Student: The target is D,D-heptose 1,7-bisphosphate phosphatase from Bacteroidota: MQKAVFLDRDGVINDGTNYYTYTIDSFVFNPGIFEGLRMLQEQGYMLIVITNQSGVAKGVYTIADVESVHAHMVTQLQKRGITITHVYYCPHHPDVSTCQCRKPGTLLFEQAIAAYNIDIKKSYMIGDSKRDIEAAQKVGIQGILIAKNESIVPYCNTIISHE

The starting nanobody, numbered sequentially, is: DVQLVESGGGLVNPGGSLRLSCAASGRTISDLTMGWFRQAPGKEREFVVAISLFDITNDAVSLEGRFTISRDNAKNTVYLQINSLRPEDTAVYYCASSIIDNRDGRLPESSYEYWGQGTLVTVSS

A model of the two together, with the target as the first chain:
């Protein structure tokens, strides 16, 4: 079974000051993200992103916009030696439709666990919202709540020290 | 970053009650797992009770029901209510916090990064 760290995108990987981040130009990596993700990867953690992208349902941006930003994110991380195993996103919003994938719903976590044979007891979710933590905990994954745009480095130190 | 200061310890009679306080600074306690531990003379430190991000509590001494954790987010303070005190409850009580949350409020002691100095509770025999 494979241990993993699940991460929210906005406010964790990238600056989440603006409510919507949907262009490459506005996608800014948070301080410490490269160092933190590298630390986790070096300790054998698989890195998986799970993000709500409700701007699609709200008509603010498109699926193509989301996928363009995610391709940019993955490419820039790969250039720095960091491999993101998969980026899952939910394009829905309850004002428009119902779904099972929007956090705190668990569908995307369930898909990742099944796809990569994840050891949930050795895995963590890093998020800047309680809904991130709630979604992970419903499937047995431990939560780490950070402040929006805070460096993950201290939290990564905590994760690797508990091995 | 997180600083924890316990207070409220002292000498109490058997059967009495005591409320310990843990004042936190540096971070908001509602974003942390908060726990109480104790160390009796000559024994290893042991888990007493914890509260999760979602106010779910879990106590190691639940068979007795005498230890209750609560928090006041406005004061950034965690409490331990101890009822029906016994001489065996004599210990130094420690407040601790963790950035890790597993919903049920129960984490290994090694998961707690920040610790108070402790407050002594002595139950007369």
């Amino acid at each position: 079974m494979q241990k993993a760290v699940f991460l929210d995108r906005d406010g964790v990987i990238n600056d989440g000051t603006n409510y919507y981040t949907y262009t490459i130009d506005s996608f800014v990596f948070n301080p410490g993200i490269f160092e933190g993700l590298r630390m986790l990867q070096e300790q054998g953690y698989m890195l998986i992103v799970i993000t709500n992208q409700s701007g699609v349902a709200k008509g603010v941006y498109t699926i193509a916009d989301v996928e363009s930003v995610h391709a940019h994110m993955v490419t820039q991380l790969q250039k720095r030696g960091i491999t993101i195993t998969h980026v899952y996103y939910c394009p829905h919003h309850p004002d428009v439709s119902t779904c099972q994938c929007r956090k705190p719903g668990t569908l995307l976590f369930e898909q990742a666990i099944a796809a990569y044979n994840i050891d949930i007891k050795k895995s963590y979710m890093i998020g800047d919202s309680k809904r991130d933590i709630e979604a992970a905990q419903k499937v047995g994954i431990q939560g780490i709540l950070i402040a929006k745009n805070e460096s993950i480095v201290p939290y990564c130190n905590t994760i690797i020290s508990h091995e | 970053d997180v600083q924890l200061v316990e207070s409220g310890g002292g000498l109490v009679n058997p059967g009495g009650s005591l409320r310990l306080s843990c004042a936190a600074s540096g971070r908001t306690i509602s974003d942390l797992t908060m726990g109480w531990f104790r160390q009796a003379p000559g024994k290893e430190r042991e888990f007493v009770v914890a509260i999760s991000l979602f106010d779910i509590t879990n106590d190691a001494v639940s068979l007795e029901g005498r230890f209750t954790i609560s928090r006041d987010n406005a004061k950034n303070t965690v409490y331990l209510q101890i009822n029906s005190l016994r001489p065996e409850d004599t210990a130094v009580y420690y407040c601790a916090s963790s950035i890790i949350d597993n919903r049920d409020g129960r984490l290994p002691e090694s998961s707690y990064e920040y610790w108070g100095q402790g407050t002594l509770v002595t139950v007369s025999s």

Tutor: All structures and effects here come from computation, not experiment.

Student: The first round is Asp31Leu in the binder's CDR1, where Asp31 rests against target Leu145. How would engagement change?

Tutor: It is predicted to weaken greatly, and no reliable binding pose emerges. Leucine looks a natural partner for Leu145, so that contact doesn't explain the loss.

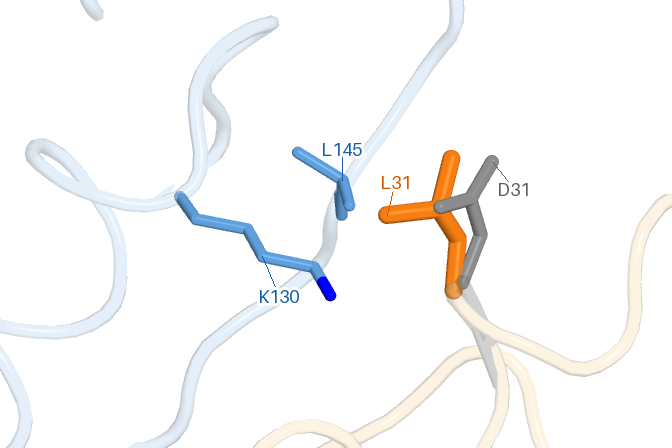
Asp31Leu overlaid on the earlier pose near Lys130 and Leu145, with the old side chain gray, the new orange and target residues blue. In every panel, a dashed line is a polar contact in that particular model; the text follows the consensus of the predictions, so the two can differ.

Student: Next come Arg103Tyr, Asp104Gly and Glu113Thr in CDR3. Arg103 touches target Gln137, Glu113 touches target Thr158, and Asp104 has no lasting contact. Is affinity enhanced?

Tutor: No, predicted affinity falls sharply. The binder cannot be placed reliably, and no single substitution can be blamed.

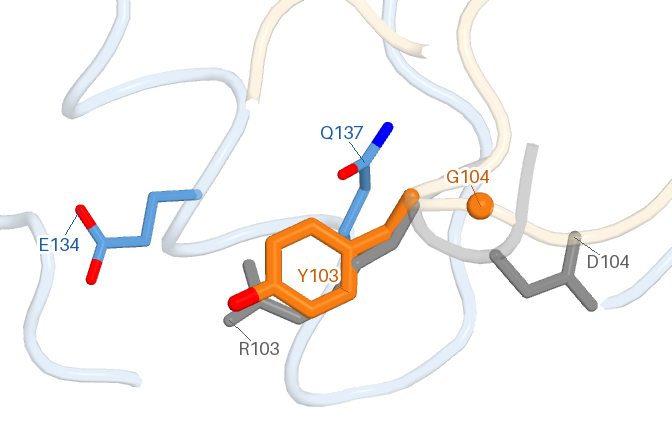
Arg103Tyr and Asp104Gly near target Glu134 and Gln137.

Student: Asp101 hydrogen-bonds to target Gln137 and pairs backbones with target Gly143. Does Asp101Phe impair binding?

Tutor: No, predicted binding is about the same, and the parent sequence stays. Phe101 keeps the pairing and meets target Ile133. Its lost bonds to Gln137 may be offset by new ones from binder Asn102 and Arg103.

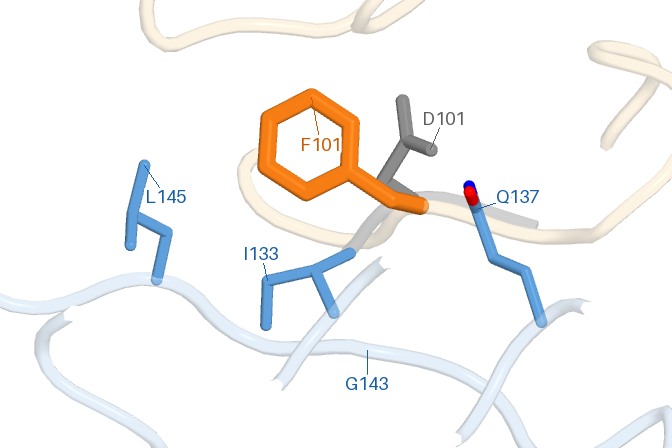
Asp101Phe near target Ile133, Gln137 and Gly143.

Student: Categorise Leu53Ile, Phe54Tyr, Ile99Thr and Glu113Gln together. In CDR2, Leu53 grazes the target and Phe54 covers its helical Lys130, Ile133, Glu134 and Gln137. Ile99 touches target Tyr155 and Thr158, and Glu113 touches Thr158.

Tutor: Affinity-reducing, by prediction. Ile53, Tyr54 and Gln113 add hydrogen bonds, but position 54 loses Ile133 and position 99 loses Thr158. The polar gains may not repay the lost packing.

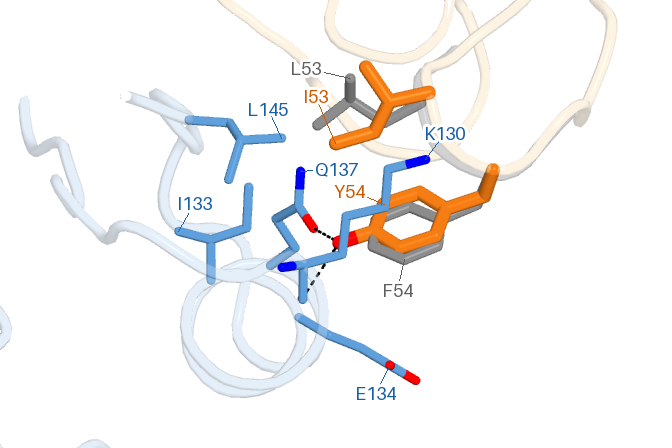
Phe54Tyr and Leu53Ile near target Lys130, Ile133 and Gln137.

Student: How would Asp101Ser, Arg103Lys and Ser111Leu change engagement? Asp101 and Arg103 meet target Gln137, and Ser111 makes a backbone hydrogen bond to target His162.

Tutor: Predicted engagement strengthens, and this becomes the parent sequence. Ser101 bonds to Gln137 and keeps the Gly143 pairing, Lys103 still touches Gln137, and Leu111 lies against His162. That nonpolar contact may help, though its share isn't isolated.

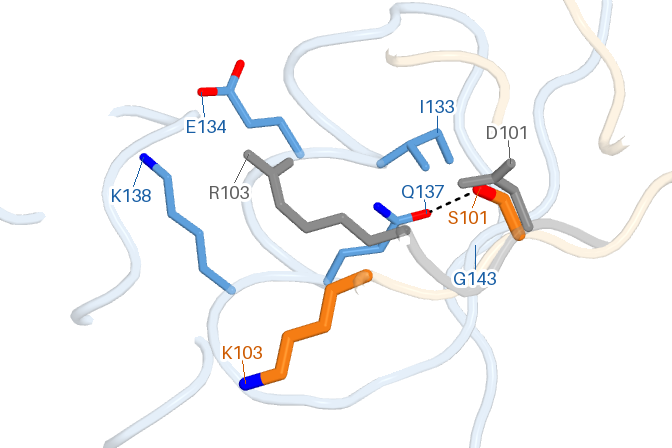
Asp101Ser and Arg103Lys near target Gln137 and Gly143.

Student: Do Ser30Phe, Asp31Gly, Ser101Arg and Leu111Ile enhance affinity? The old residues contact target Lys130, Leu145, Gln137 with Gly143, and His162, respectively.

Tutor: No, predicted affinity is greatly diminished, with no dependable pose. Several contact sites change at once, leaving the cause unclear.

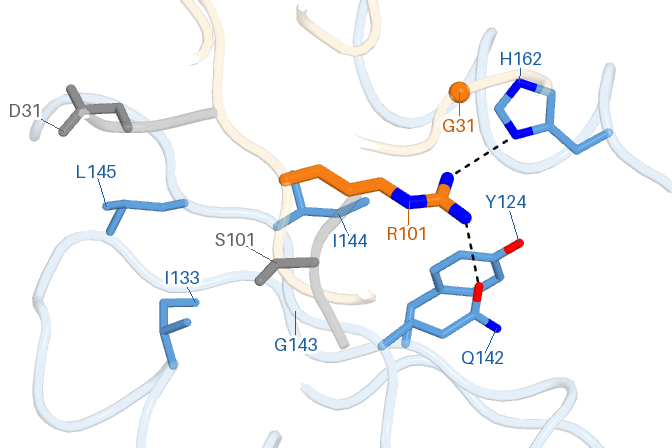
Ser101Arg and Asp31Gly near target Ile133, Gly143 and Leu145.

Student: Do Ile100Trp, Ser101Leu, Asn102Thr and Lys103Tyr impair binding? Ile100 sits against target strand residues Tyr124, Gln142 and Ile144, while the others lie by target Gln137.

Tutor: Yes, severely in the prediction, which finds no convincing pose. The added bulk may crowd this stretch of CDR3.

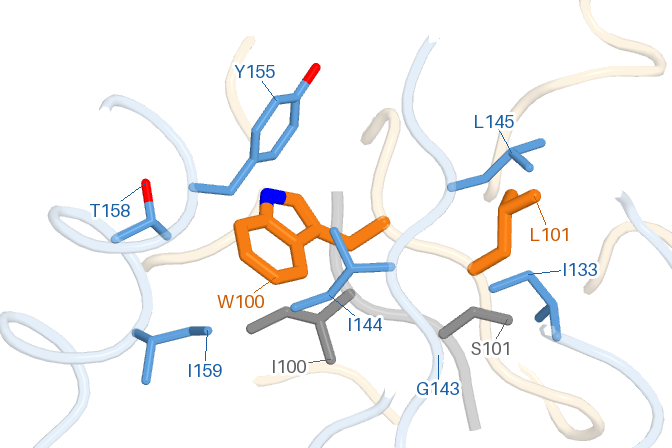
Ile100Trp and Ser101Leu near target Gly143, Ile144 and Thr158.

Student: Categorise Ser30Asp, Ser52Thr, Ile99Phe and Ser110Gly. Ser30 and Ser110 make backbone hydrogen bonds to target Lys130 and His162, respectively. Ile99 touches target Ile144, Tyr155 and Thr158, and Ser52 has no regular partner.

Tutor: Predicted to be affinity-enhancing, so all are carried forward. Asp30 keeps its bond and adds a salt bridge to Lys130, a plausible source of the gain. Phe99 retains only Tyr155, Gly110 just brushes His162, and Thr52 stays uninvolved.

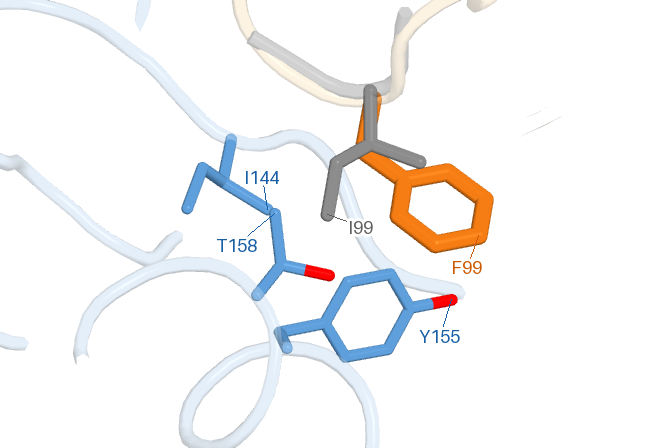
Ile99Phe near target Ile144, Tyr155 and Thr158.

Student: How would Leu32Tyr, Phe99Ile, Ser101Gln and Glu113Val change engagement? Leu32 has no stable contact, Phe99 touches target Tyr155, and Ser101 and Glu113 hydrogen-bond to target Gln137 and Thr158, respectively.

Tutor: It is expected to weaken. Ile99 regains Ile144 and Thr158, and Tyr32 remains unengaged, but Gln101 and Val113 give up those hydrogen bonds. Any of the changes could be responsible.

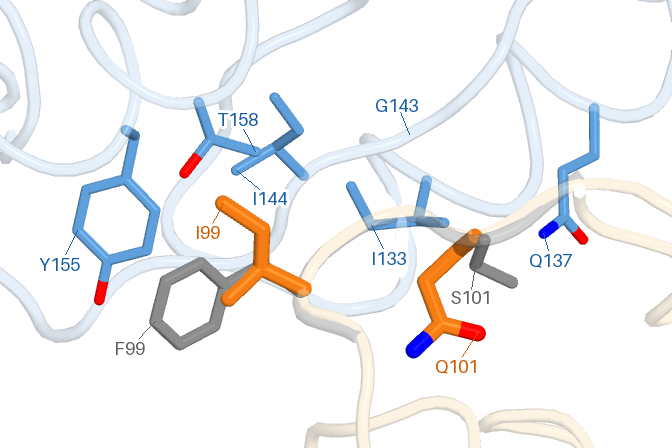
Phe99Ile and Ser101Gln near target Gln137, Gly143 and Tyr155.

Student: Does Glu113Val alone, replacing that partner of target Thr158, enhance affinity?

Tutor: Yes, predicted affinity rises, giving a new parent sequence. Val113 only skims Thr158, but binder Phe99 now reaches it, so valine may let the ring settle better. The previous round's loss probably came from the other substitutions.

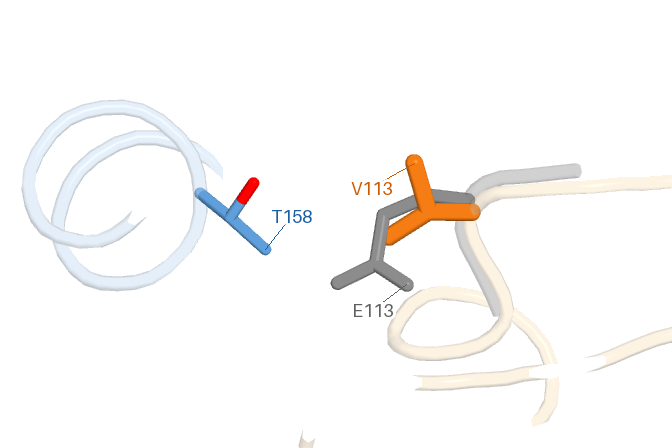
Glu113Val near target Thr158.

Student: Do Arg27Glu, Phe99Met and Asn102Asp impair binding? Arg27 hydrogen-bonds to target Tyr155 and the Leu145 backbone. Phe99 touches target Ile144, Tyr155 and Thr158, and Asn102 makes a backbone bond to target Gln137.

Tutor: Yes, predicted binding is badly impaired. Glu27 disengages, Met99 keeps only Tyr155, Asp102 loses its bond, and binder Asp30 releases target Lys130. Glutamate cannot donate hydrogen bonds as arginine does, which probably contributes.

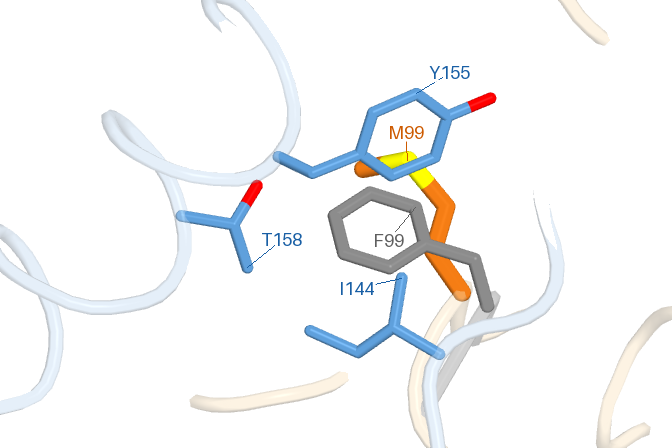
Phe99Met near target Ile144, Tyr155 and Thr158.

Student: Categorise Lys103Arg, Gly110Ser, Leu111Ala and Val113Thr. Lys103 touches target Gln137 and Leu111 touches target His162, while Gly110 and Val113 graze His162 and Thr158, respectively.

Tutor: Strongly affinity-reducing, as modelled, although Arg103 bonds to the backbones of target Gln137 and Lys138. The other three keep similar contacts, and binder Asp30 loses its backbone bond to target Lys130. These shifts don't readily explain so large a drop.

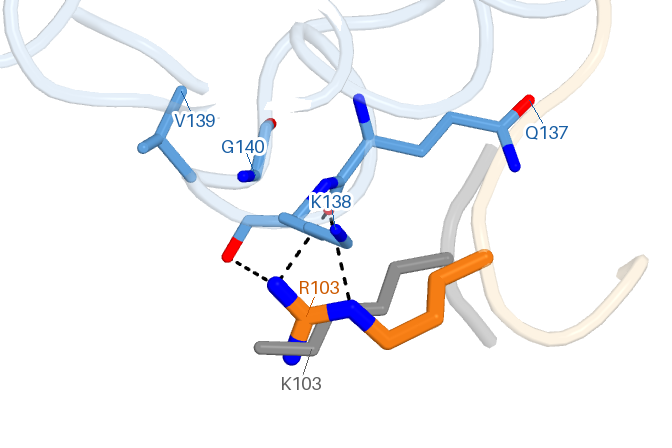
Lys103Arg near target Gln137 and Lys138.

Student: Ser101 bonds to target Gln137 and Gly143. How would Ser101Phe change engagement?

Tutor: Predicted engagement weakens. Phe101 keeps the Gly143 pairing and touches target Ile133 and Leu145, but drops the Gln137 bond, while binder Phe54 loses Ile133 and Gln137. The ring may displace its neighbour. Phenylalanine only matched aspartate earlier, so serine seems the better fit.

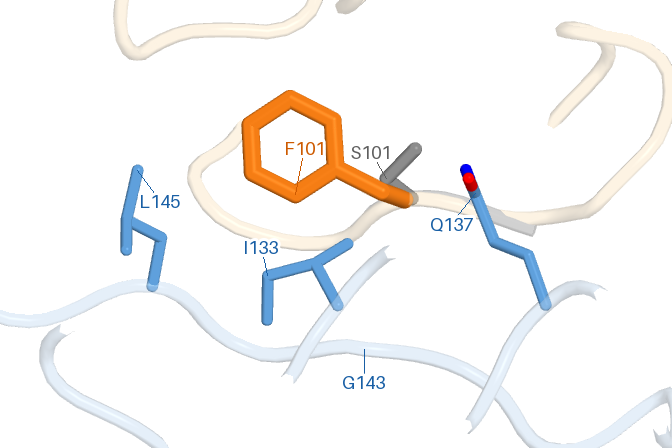
Ser101Phe near target Ile133, Gln137 and Leu145.

Student: Do Phe54Met, Ile100Phe, Ser101Gln and Leu111Phe enhance affinity? Phe54 covers the target's Lys130 helix, Ile100 touches its Tyr124 and Ile144, Ser101 its Gln137 and Gly143, and Leu111 its His162.

Tutor: No, computed affinity is much lower. Phe100 reaches additional target residues and Phe111 keeps His162, but Met54 loses Ile133 and Gln137, Gln101 loses Gln137, and binder Asp30 leaves Lys130. A looser grip on that helix may be the cost.

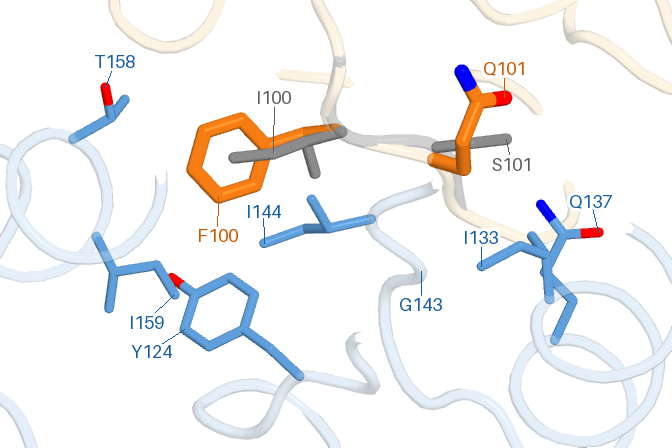
Ile100Phe and Ser101Gln near target Tyr124, Gln137 and Ile144.

Student: Do Asp31Thr, Phe99Ile, Ser101Glu and Leu111Ser impair binding? The old residues meet target Leu145, the Tyr155 patch, Gln137 with Gly143, and His162, respectively.

Tutor: Yes, binding is predicted to suffer. Thr31 keeps Leu145 and Glu101 keeps both partners, but Ile99 loses target Ile144, and Ser111 trades packing on His162 for a hydrogen bond. Reduced nonpolar contact is a possible cause.

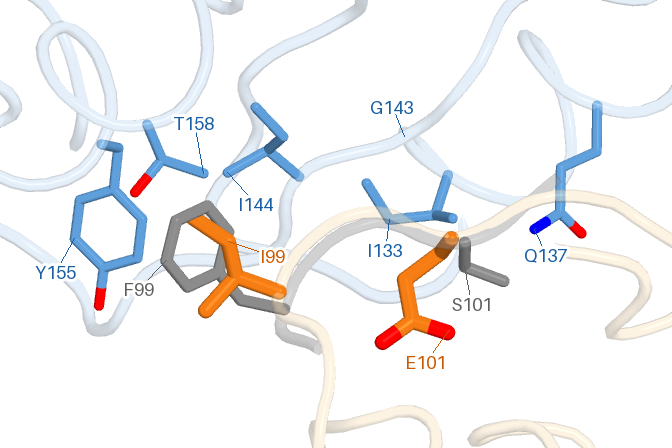
Phe99Ile and Ser101Glu near target Gln137, Ile144 and Tyr155.

Student: Categorise Arg27Thr, replacing the arginine bonded to target Leu145 and Tyr155.

Tutor: Affinity-reducing, in the prediction. Thr27 holds no lasting contact, and binder Asp30 loses its backbone bond to target Lys130. As with glutamate, arginine's long reach and hydrogen-bond donors appear to be missed.

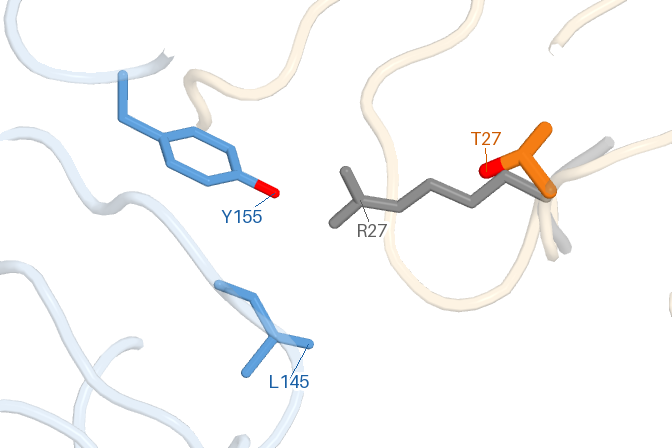
Arg27Thr near target Leu145 and Tyr155.

Student: How would Asp31Gly, Ile100Leu and Lys103Thr change engagement? The old residues touch target Leu145, Tyr124 with Ile144, and Gln137, respectively.

Tutor: It is predicted to weaken greatly. Leu100 and Thr103 keep their partners, but Gly31 hardly reaches Leu145, and binder Asp30 loses its backbone bond to target Lys130. Glycine may loosen CDR1, though it isn't tested alone.

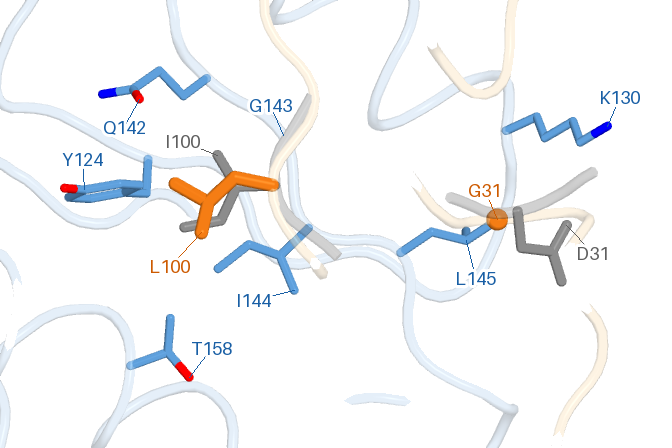
Ile100Leu and Asp31Gly near target Tyr124, Ile144 and Leu145.

Student: Which design is best overall?

Tutor: The parent sequence from the Glu113Val round, predicted to bind far better than the start, with a confidently modelled interface. It carries Ser30Asp, Ser52Thr, Ile99Phe, Asp101Ser, Arg103Lys, Ser110Gly, Ser111Leu and Glu113Val.

Its sequence is: DVQLVESGGGLVNPGGSLRLSCAASGRTIDDLTMGWFRQAPGKEREFVVAITLFDITNDAVSLEGRFTISRDNAKNTVYLQINSLRPEDTAVYYCASSFISNKDGRLPEGLYVYWGQGTLVTVSS

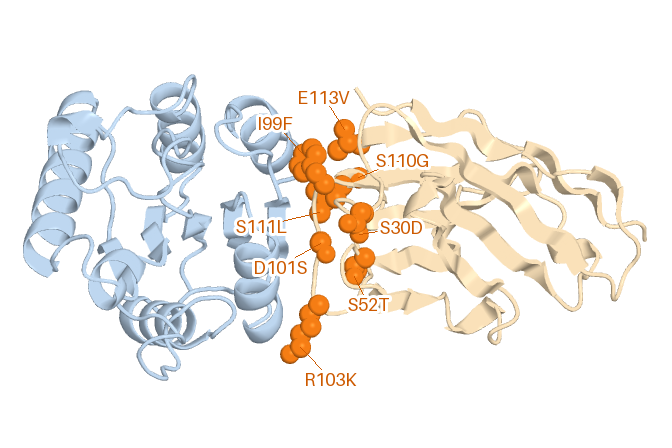
The final complex, with the target pale blue, the binder pale orange and side chains differing from the start as orange spheres.

Student: What does this target want from a binder?

Tutor: In CDR1, the predictions favor Arg27 bonding to target Leu145 and Tyr155, an acidic residue at 30 facing target Lys130, and Asp31 beside Leu145. In CDR2, they favor Phe54 across the target's Lys130 helix.

In CDR3, they favor nonpolar Phe99 and Ile100 over target Tyr124, Ile144, Tyr155 and Thr158, and a small, polar Ser101 that bonds to target Gln137 while pairing backbones with Gly143. Lys103 by Gln137, Leu111 against target His162 and valine at 113 complete the preferred set.

Single substitutions argue against threonine at 27, leucine at 31, phenylalanine in place of Ser101 and glutamate at 113. The other preferences rest on grouped changes and are less certain. Extra hydrogen bonds or bulk do not reliably improve predicted binding when existing contacts are lost.